What a Nanobody Needs to Bind a YCII-Related Domain

A tryptophan sits in a loop of the target site, with an aspartate and two glutamates on helices close by. The target is a YCII-related domain-containing protein from a Verrucomicrobiota bacterium, and the binder is a 121-residue nanobody. All structures and binding effects here are computed, and none has been measured.

Target sequence: MYVLRLVPRLYSDSNWTKEDETVLERHFARFQEATKSGQLILAGRTKEPGDKTFGIAIFEAPDETAARAFMQADPAVAGGLMTAELHPFAVALERKNP

Starting nanobody sequence: QVQLQESGGGLVQAGGSLRLSCTYSGQGSRSRPLGWFRQAPGKERETVATIEAMIGDTQYADAVKGRFTISRDNAKDTVYLEMNSLKPEDTAVYYCASHRFPSDWGRDANWGQGTQVTVSS

This is the structural model for those sequences.
Amino acid sequence: MYVLRLVPRLYSDSNWTKEDETVLERHFARFQEATKSGQLILAGRTKEPGDKTFGIAIFEAPDETAARAFMQADPAVAGGLMTAELHPFAVALERKNP
Amino acid sequence: QVQLQESGGGLVQAGGSLRLSCTYSGQGSRSRPLGWFRQAPGKERETVATIEAMIGDTQYADAVKGRFTISRDNAKDTVYLEMNSLKPEDTAVYYCASHRFPSDWGRDANWGQGTQVTVSS
């Protein structure tokens, strides 16, 4: 699991550039592909203002090195839109069907 | 930045149906929540329906649940509001909006010009 937070420049929607939007689109596209492959279990974002909102990505990796590489390769992290923090995570409960 | 253009409003009798469309220009269609809002004369603007980016998770005001459907077509840069079983209480100017942080719609959202929907009894 990793937690994503916006860098302060992006707390206001008016500060987002065209280049920032392109990076965010690549970020979403990568999550879509990872969901199709089954590597990404769940991703979401809190419905809060830009200075409080955070995203989560719950995913599978064979070890911590692979997990960190997956997080660091995130276009939003690599492109400097977001900071990310990696947490070892275990699914305790999951409903069968949404 | 992002420009929004509503269409499809008009006069319809109670029990009738309308489909509203909103086209947008600019980069952000795939990463931004979209919503439909309405404002009746002398009232504050209220949320009607919202749709998230990516998965397209939807939310509806209680007053329209089961009657209205929001959808988006990213290939056409368009969001729709399908309105069925219309009531006189649905009479309002309908606005399309885009905002990265949906909890904060009233502050710096991008708004369209609005389209009038009038439901006669």
């Amino acid at each position: 699991m990793y937690v994503l937070r916006l860098v302060p420049r992006l707390y206001s929607d008016s500060n987002w550039t065209k280049e920032d939007e392109t990076v965010l689109e690549r970020h979403f596209a990568r999550f879509q592909e990872a969901t199709k492959s089954g590597q990404l279990i769940l991703a979401g974002r809190t419905k809060e203002p830009g200075d409080k909102t955070f995203g989560i990505a719950i995913f599978e990796a064979p070890d911590e090195t692979a997990a960190r590489a997956f997080m660091q390769a995130d276009p939003a992290v690599a492109g400097g839109l977001m900071t990310a923090e990696l947490h070892p995570f275990a699914v305790a409960l999951e409903r069968k069907n949404p | 930045q992002v420009q929004l253009q509503e269409s499809g409003g008009g006069l319809v009798q109670a029990g009738g149906s309308l489909r509203l469309s909103c086209t947008y220009s600019g980069q952000g269609s795939r990463s931004r929540p979209l919503g439909w809002f309405r404002q009746a004369p002398g009232k504050e603007r209220e949320t009607v329906a919202t749709i998230e980016a990516m998965i397209g998770d939807t939310q509806y005001a209680d007053a329209v649940k089961g009657r209205f459907t929001i959808s988006r077509d990213n290939a056409k840069d368009t969001v729709y509001l399908e309105m069925n079983s219309l009531k006189p209480e649905d009479t309002a100017v309908y606005y399309c909006a885009s905002h990265r942080f949906p909890s904060d719609w009233g502050r710096d959202a991008n708004w369209g010009q609005g389209t009038q929907v009038t439901v006669s009894s």

Numbering runs sequentially along each chain and follows no antibody scheme. The tryptophan is the target's Trp16, and the acids are Asp13, Glu21 and Glu25. The site also offers hydrophobic residues, including Leu6, Leu24 and Phe28, and the basic Arg45 and Lys47. Every substitution is in the binder, and each step is compared with the parent, the best design so far.

Step 1. With R32G, R100K and N110K introduced, predicted affinity falls. In the parent, Arg32 of CDR1 forms a salt bridge with target Asp13, which Asn110 only grazes. Arg100 of CDR3 bridges to target Asp13 and Glu21 and lies against Trp16. The variant cannot be placed reliably, but losing two arginines beside an acidic patch is a plausible cause.

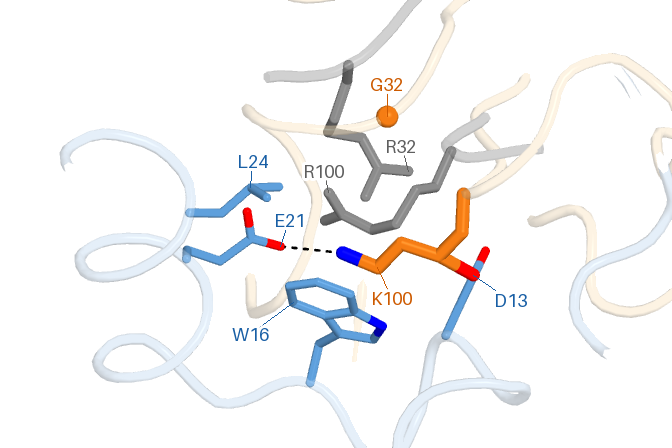
R100K and R32G near target Asp13, Trp16, Glu21 and Leu24, with old side chains gray, new ones orange and target residues blue. Dashes in these pictures mark polar contacts in a single prediction; some don't hold up in repeat predictions, and the text doesn't count them.

Step 2. Bottom line on S31T: improved predicted binding. Threonine keeps this CDR1 position's hydrogen bond to target Glu21, while its packing moves from Phe28 to Glu25. The added methyl group probably fits the helix surface better without sacrificing the hydroxyl. This design becomes the parent.

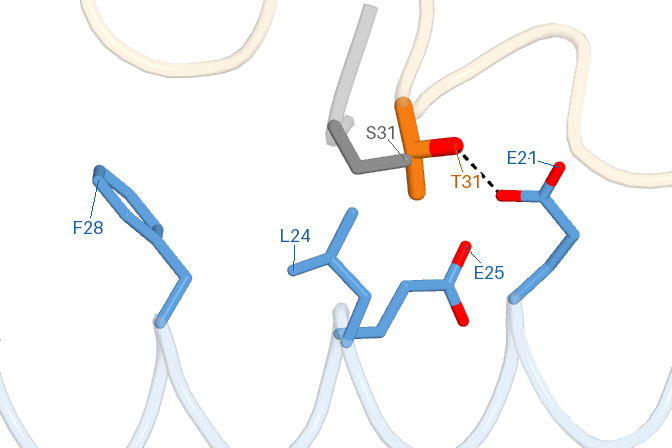
S31T beside target Glu21, Leu24, Glu25 and Phe28.

Step 3. When R100N is introduced, the modelled complex is far weaker. No dependable pose emerges, but this single substitution isolates the value of Arg100. Asparagine is short and neutral, so it presumably cannot both cover target Trp16 and pair with Asp13 and Glu21.

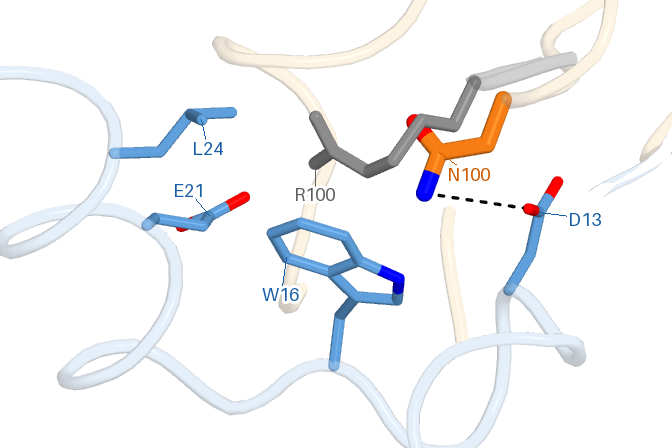
R100N with target Asp13, Trp16, Glu21 and Leu24.

Step 4. With E52Q and F101W introduced, computed affinity drops. The parent's Glu52, in CDR2, lies at the edge of target Arg45 and Lys47, while Phe101 of CDR3 nestles against Leu6, Tyr11, Pro49 and Gly50. The new pose is uncertain, and either the lost charge or the bulkier ring could be responsible.

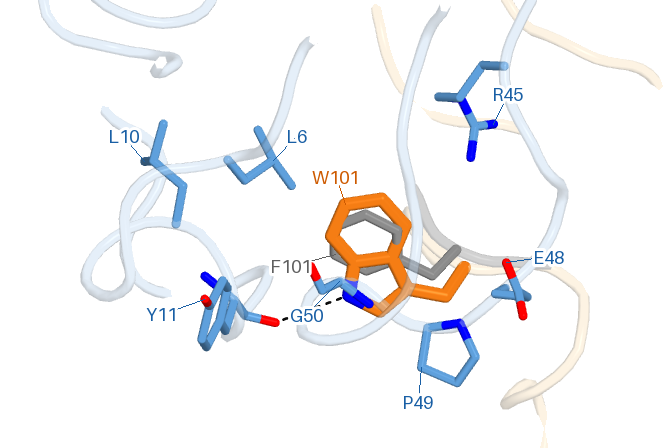
F101W among target Leu6, Leu10, Tyr11, Arg45, Glu48, Pro49 and Gly50.

Step 5. Bottom line on T31N, R100W and F101S: much poorer predicted binding. The variant has no trustworthy pose. It gives up the threonine at target Glu21, the arginine's two salt bridges and the phenyl ring against target Leu6 and Tyr11, so no one loss can be singled out.

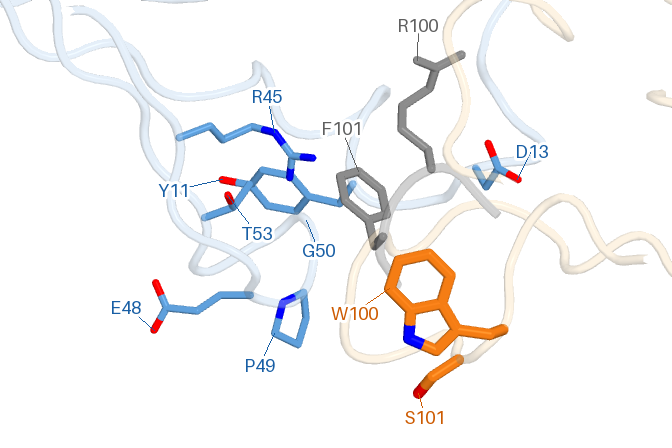
F101S and R100W, laid onto the parent's pose, with target Tyr11, Asp13, Arg45, Glu48, Pro49, Gly50 and Thr53.

Step 6. When H99R is introduced, the predicted complex is weaker. His99 of CDR3 just brushes target Asp13, so a positive charge might seem welcome. The variant's placement is unresolved, however, and the contacts do not explain the loss.

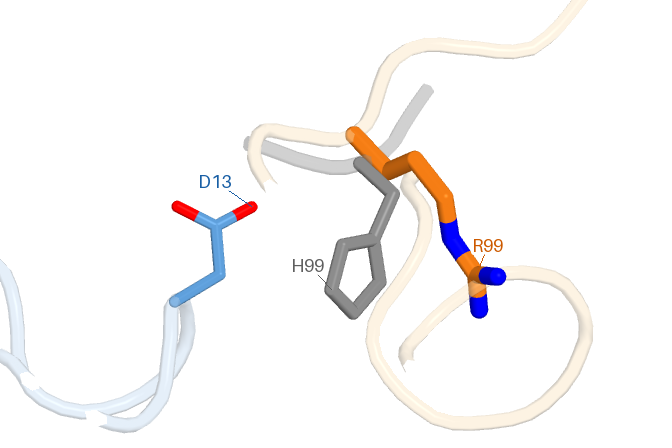
H99R near target Asp13.

Step 7. With S29F, R30I and R107K introduced, predicted affinity rises. Positions 29 in CDR1 and 107 in CDR3 make no lasting target contact, and position 30 only skims target Glu25, before and after. The gains lie elsewhere: binder Gln27 hydrogen-bonds to target Thr22, Thr31 meets target Leu24, and Met54 meets target Gln32. The effect may be indirect, through loop shape. All three substitutions pass into the new parent.

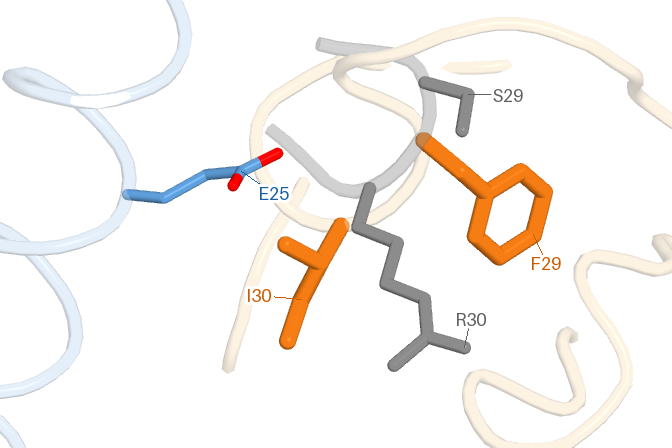
R30I and S29F near target Glu25, with the old binder laid onto the new pose.

Step 8. Bottom line on P102F: predicted binding essentially unaffected. Pro102 of CDR3 hardly reaches target Arg45, whereas phenylalanine contacts target Leu6, Arg45, Thr53, Phe54, Gly55 and Met82. Binder Phe101 also gains contacts, but Arg32 loses its salt bridge to target Asp13, and Arg100 its backbone hydrogen bond to Arg45. Gains and losses appear to cancel, and the parent stays.

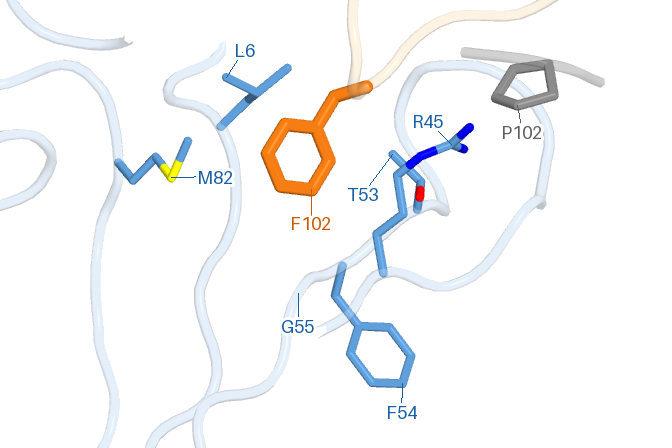
P102F with target Leu6, Arg45, Thr53, Phe54, Gly55 and Met82, the old binder laid onto the new pose.

Step 9. When R32H and S103R are introduced, the computed complex is weaker. Arg32 bridges to target Asp13 and Glu21 in this parent, but the shorter, mostly neutral histidine scarcely reaches them. In CDR3, Arg103 replaces a lightly touching serine and lies against target Lys47, a like charge. Both changes could contribute.

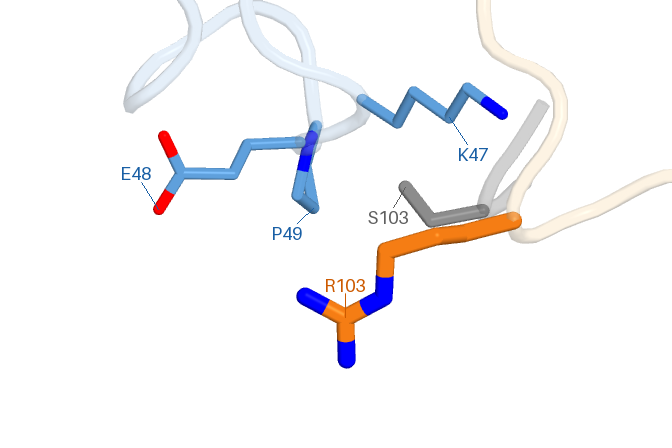
S103R beside target Lys47, Glu48 and Pro49.

Step 10. With R100Y, S103T and D108E introduced, predicted affinity falls sharply. The variant finds no reliable pose. Ser103 and Asp108 are peripheral in the parent, near target Lys47 and Asp13 respectively. Suspicion therefore rests on position 100, where tyrosine cannot replace the salt bridges to the target's acids.

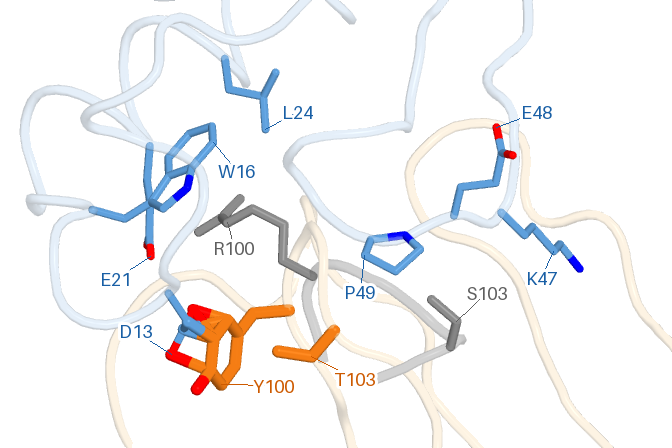
R100Y and S103T with target Asp13, Trp16, Glu21, Leu24, Lys47, Glu48 and Pro49.

Step 11. Bottom line on I30R, P33I and P102F: improved predicted binding. The pose shifts, and the restored Arg30 forms a salt bridge with target Glu25. Phe102 now lies against target Leu6, Leu10, Tyr11 and Trp16, and its backbone hydrogen-bonds to that of Gly50. Ile33 of CDR1 gives up proline's faint contact with target Arg45, while binder Met54 gains Leu24 and Glu25 on the target helix. P102F alone was neutral, so its value seems to depend on context. The trio carries forward.

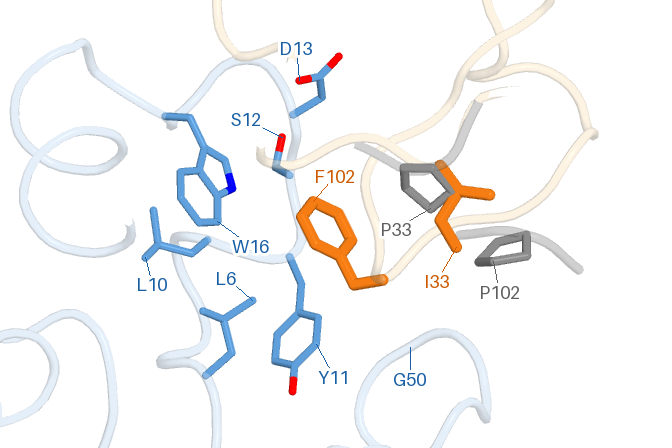
P102F and P33I with target Leu6, Leu10, Tyr11, Ser12, Asp13, Trp16 and Gly50, the old binder laid onto the new pose.

Step 12. When F29S, H99G and R100G are introduced, the modelled complex is much weaker. Positions 29 and 99 have little or no target contact either way. Gly100 offers a backbone hydrogen bond to target Asp13, but both salt bridges and the Trp16 packing vanish, and the pose moves. Adjacent glycines may also loosen CDR3.

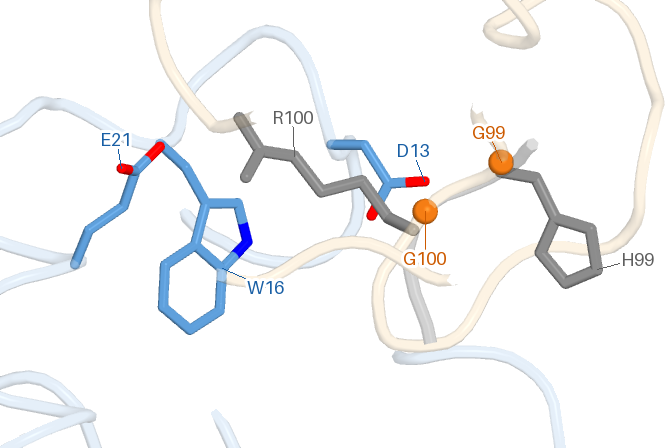
R100G and H99G with target Asp13, Trp16 and Glu21.

Step 13. With G28M, T31D and D57E introduced, computed affinity drops steeply. In the parent, the backbone of binder Gly28 hydrogen-bonds to target Glu21, Thr31 lies close to that same acid, and Asp57 of CDR2 pairs with target Lys47. The new pose is doubtful, but Asp31 could repel Glu21, and methionine may crowd the helix.

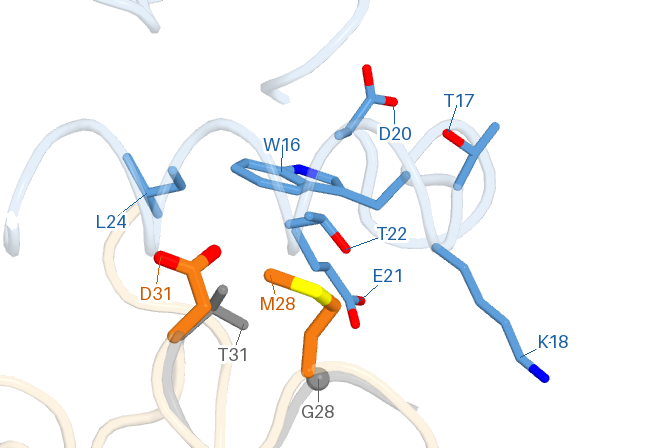
G28M and T31D, laid onto the parent's pose, with target Trp16, Thr17, Lys18, Asp20, Glu21, Thr22 and Leu24.

Step 14. Bottom line on I33A, H99I and F102P: poorer predicted binding. Positions 33 and 99 stay clear of the target. Pro102 contacts only target Lys47, abandoning the hydrophobic patch, and proline has no backbone NH to donate. The pose shifts, and new salt bridges from binder Arg32 and Glu52 apparently fail to compensate.

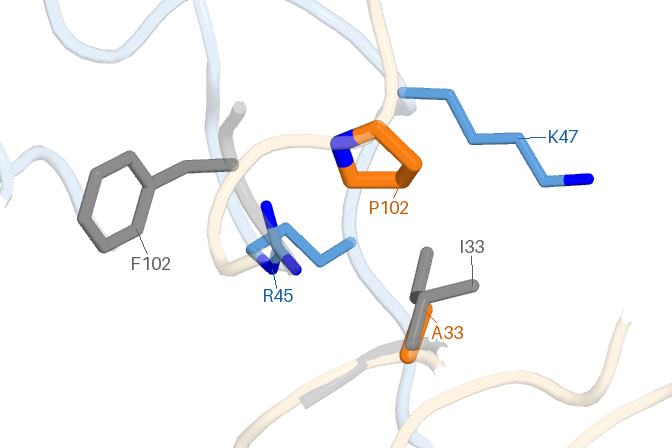
F102P and I33A with target Arg45 and Lys47, the old binder laid onto the new pose.

Step 15. When A53L is introduced, the predicted complex is about as tight as before. Neither alanine nor leucine at this CDR2 position makes steady target contact, which fits the result. The parent is retained.

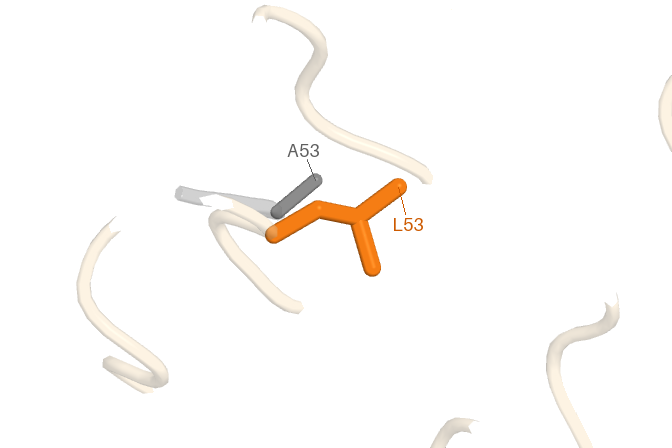
A53L, with no target residue close enough to be drawn.

Step 16. With R30N and I55L introduced, predicted affinity falls a long way. Asn30 loses arginine's salt bridge and packing with target Glu25. In CDR2, Ile55 rests on target Phe28, whereas leucine meets target Gln32 instead. Binder Gln27 and Gly28 also lose contacts with target Glu21, suggesting a looser hold along the whole helix.

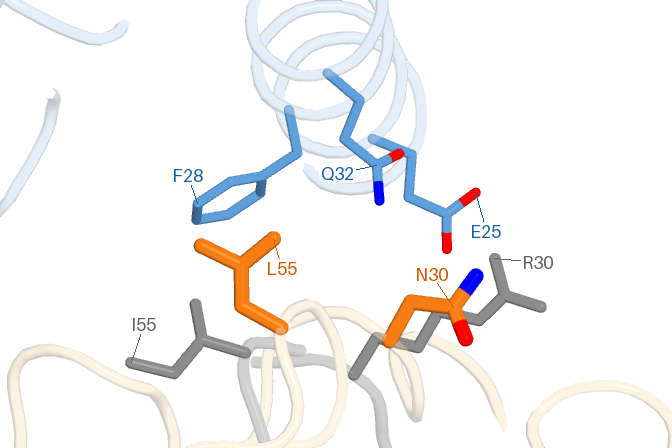
R30N and I55L with target Glu25, Phe28 and Gln32.

Step 17. Bottom line on E52Q and F101L: far poorer predicted binding. Neutral Gln52 gives up the salt bridge to target Arg45 and merely grazes Phe28. Leu101 keeps Arg45 and meets Phe28 on the target, but loses the ring's contacts with Leu6 and Trp16. E52Q again comes paired with a change at 101, so their costs cannot be separated.

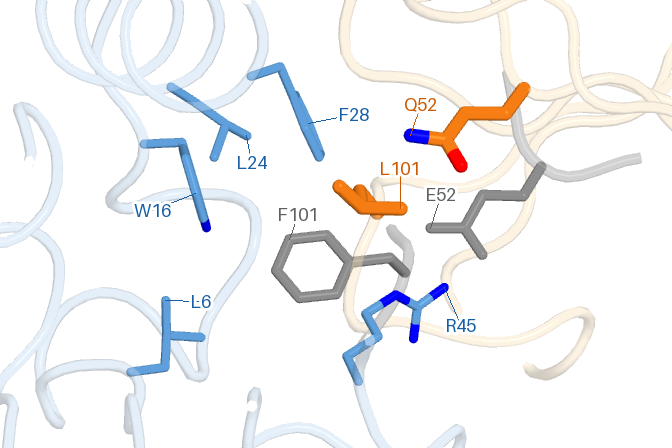
F101L and E52Q with target Leu6, Trp16, Leu24, Phe28 and Arg45.

Step 18. When G28S, R100L and S103D are introduced, the computed complex is far weaker. Ser28 adds a hydrogen bond to target Glu21, and Asp103 loses a marginal contact with Pro49. Leu100 still lies against target Asp13 and Trp16 but forms no salt bridges, which suggests that packing alone is insufficient here.

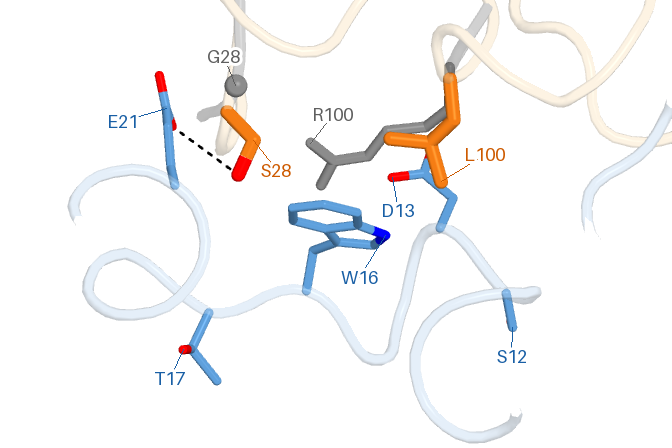
R100L and G28S with target Ser12, Asp13, Trp16, Thr17 and Glu21.

Step 19. With A53L and H99R introduced, predicted affinity rises. Neither position holds a steady target contact, before or after. Elsewhere, binder Gln27 gains target Thr17, Thr31 hydrogen-bonds to Glu21, and Phe101 trades target Trp16 for Thr53, while binder Gly28 loses its bond to Glu21. A53L alone was neutral and H99R was unfavorable in an earlier parent, so the benefit likely depends on context, though the contacts do not show how. Both are kept.

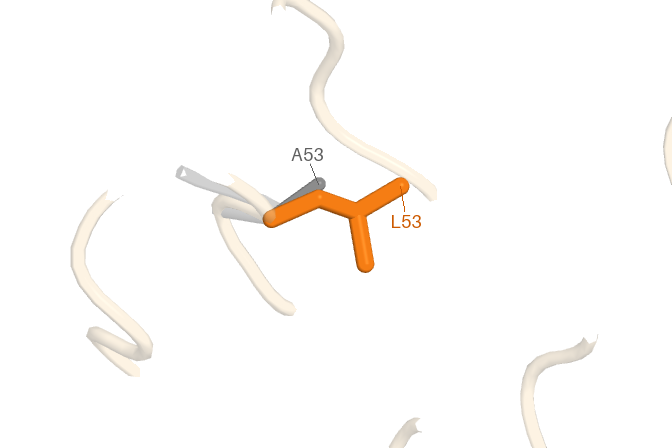
A53L, with no target residue within drawing range.

The design from step 19 is the best overall, with a confidently modelled interface and far better predicted binding than the start. It carries S29F, S31T, P33I, A53L, H99R, P102F and R107K.

Final nanobody sequence: QVQLQESGGGLVQAGGSLRLSCTYSGQGFRTRILGWFRQAPGKERETVATIELMIGDTQYADAVKGRFTISRDNAKDTVYLEMNSLKPEDTAVYYCASRRFFSDWGKDANWGQGTQVTVSS

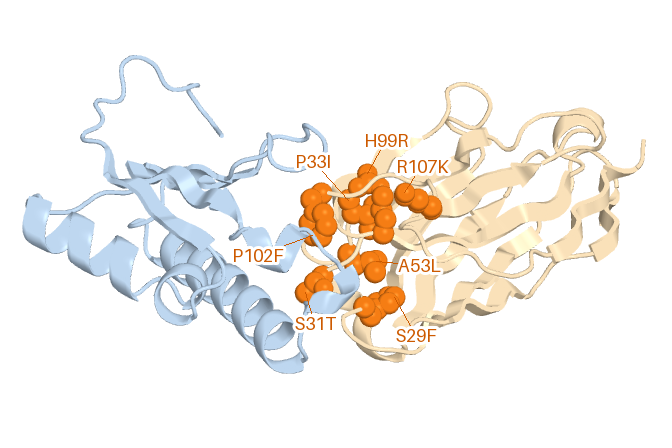
The final complex, with the target pale blue, the binder pale orange and side chains that differ from the start as orange spheres.

The predictions favor, above all, arginine at binder position 100, covering target Trp16 and pairing with Asp13 and Glu21. Every variant lacking it fares worse. Binder Arg32 and Arg30 extend the charge pairing to target Asp13 and Glu25, while Thr31 and Gln27 hydrogen-bond to Glu21. On the target's basic side, the models favor acids: binder Glu52 against Arg45 and Asp57 against Lys47.

They also favor phenylalanines at binder positions 101 and 102, on the surface around target Leu6, Leu10, Tyr11 and Trp16, with binder Met54 and Ile55 against target Phe28. The predictions argue against removing the paired charges, resizing Phe101, or placing like charges beside target Glu21 or Lys47, although most of that evidence comes from combined substitutions. Positions without direct contact, such as 53 and 99, are best judged afresh in each parent.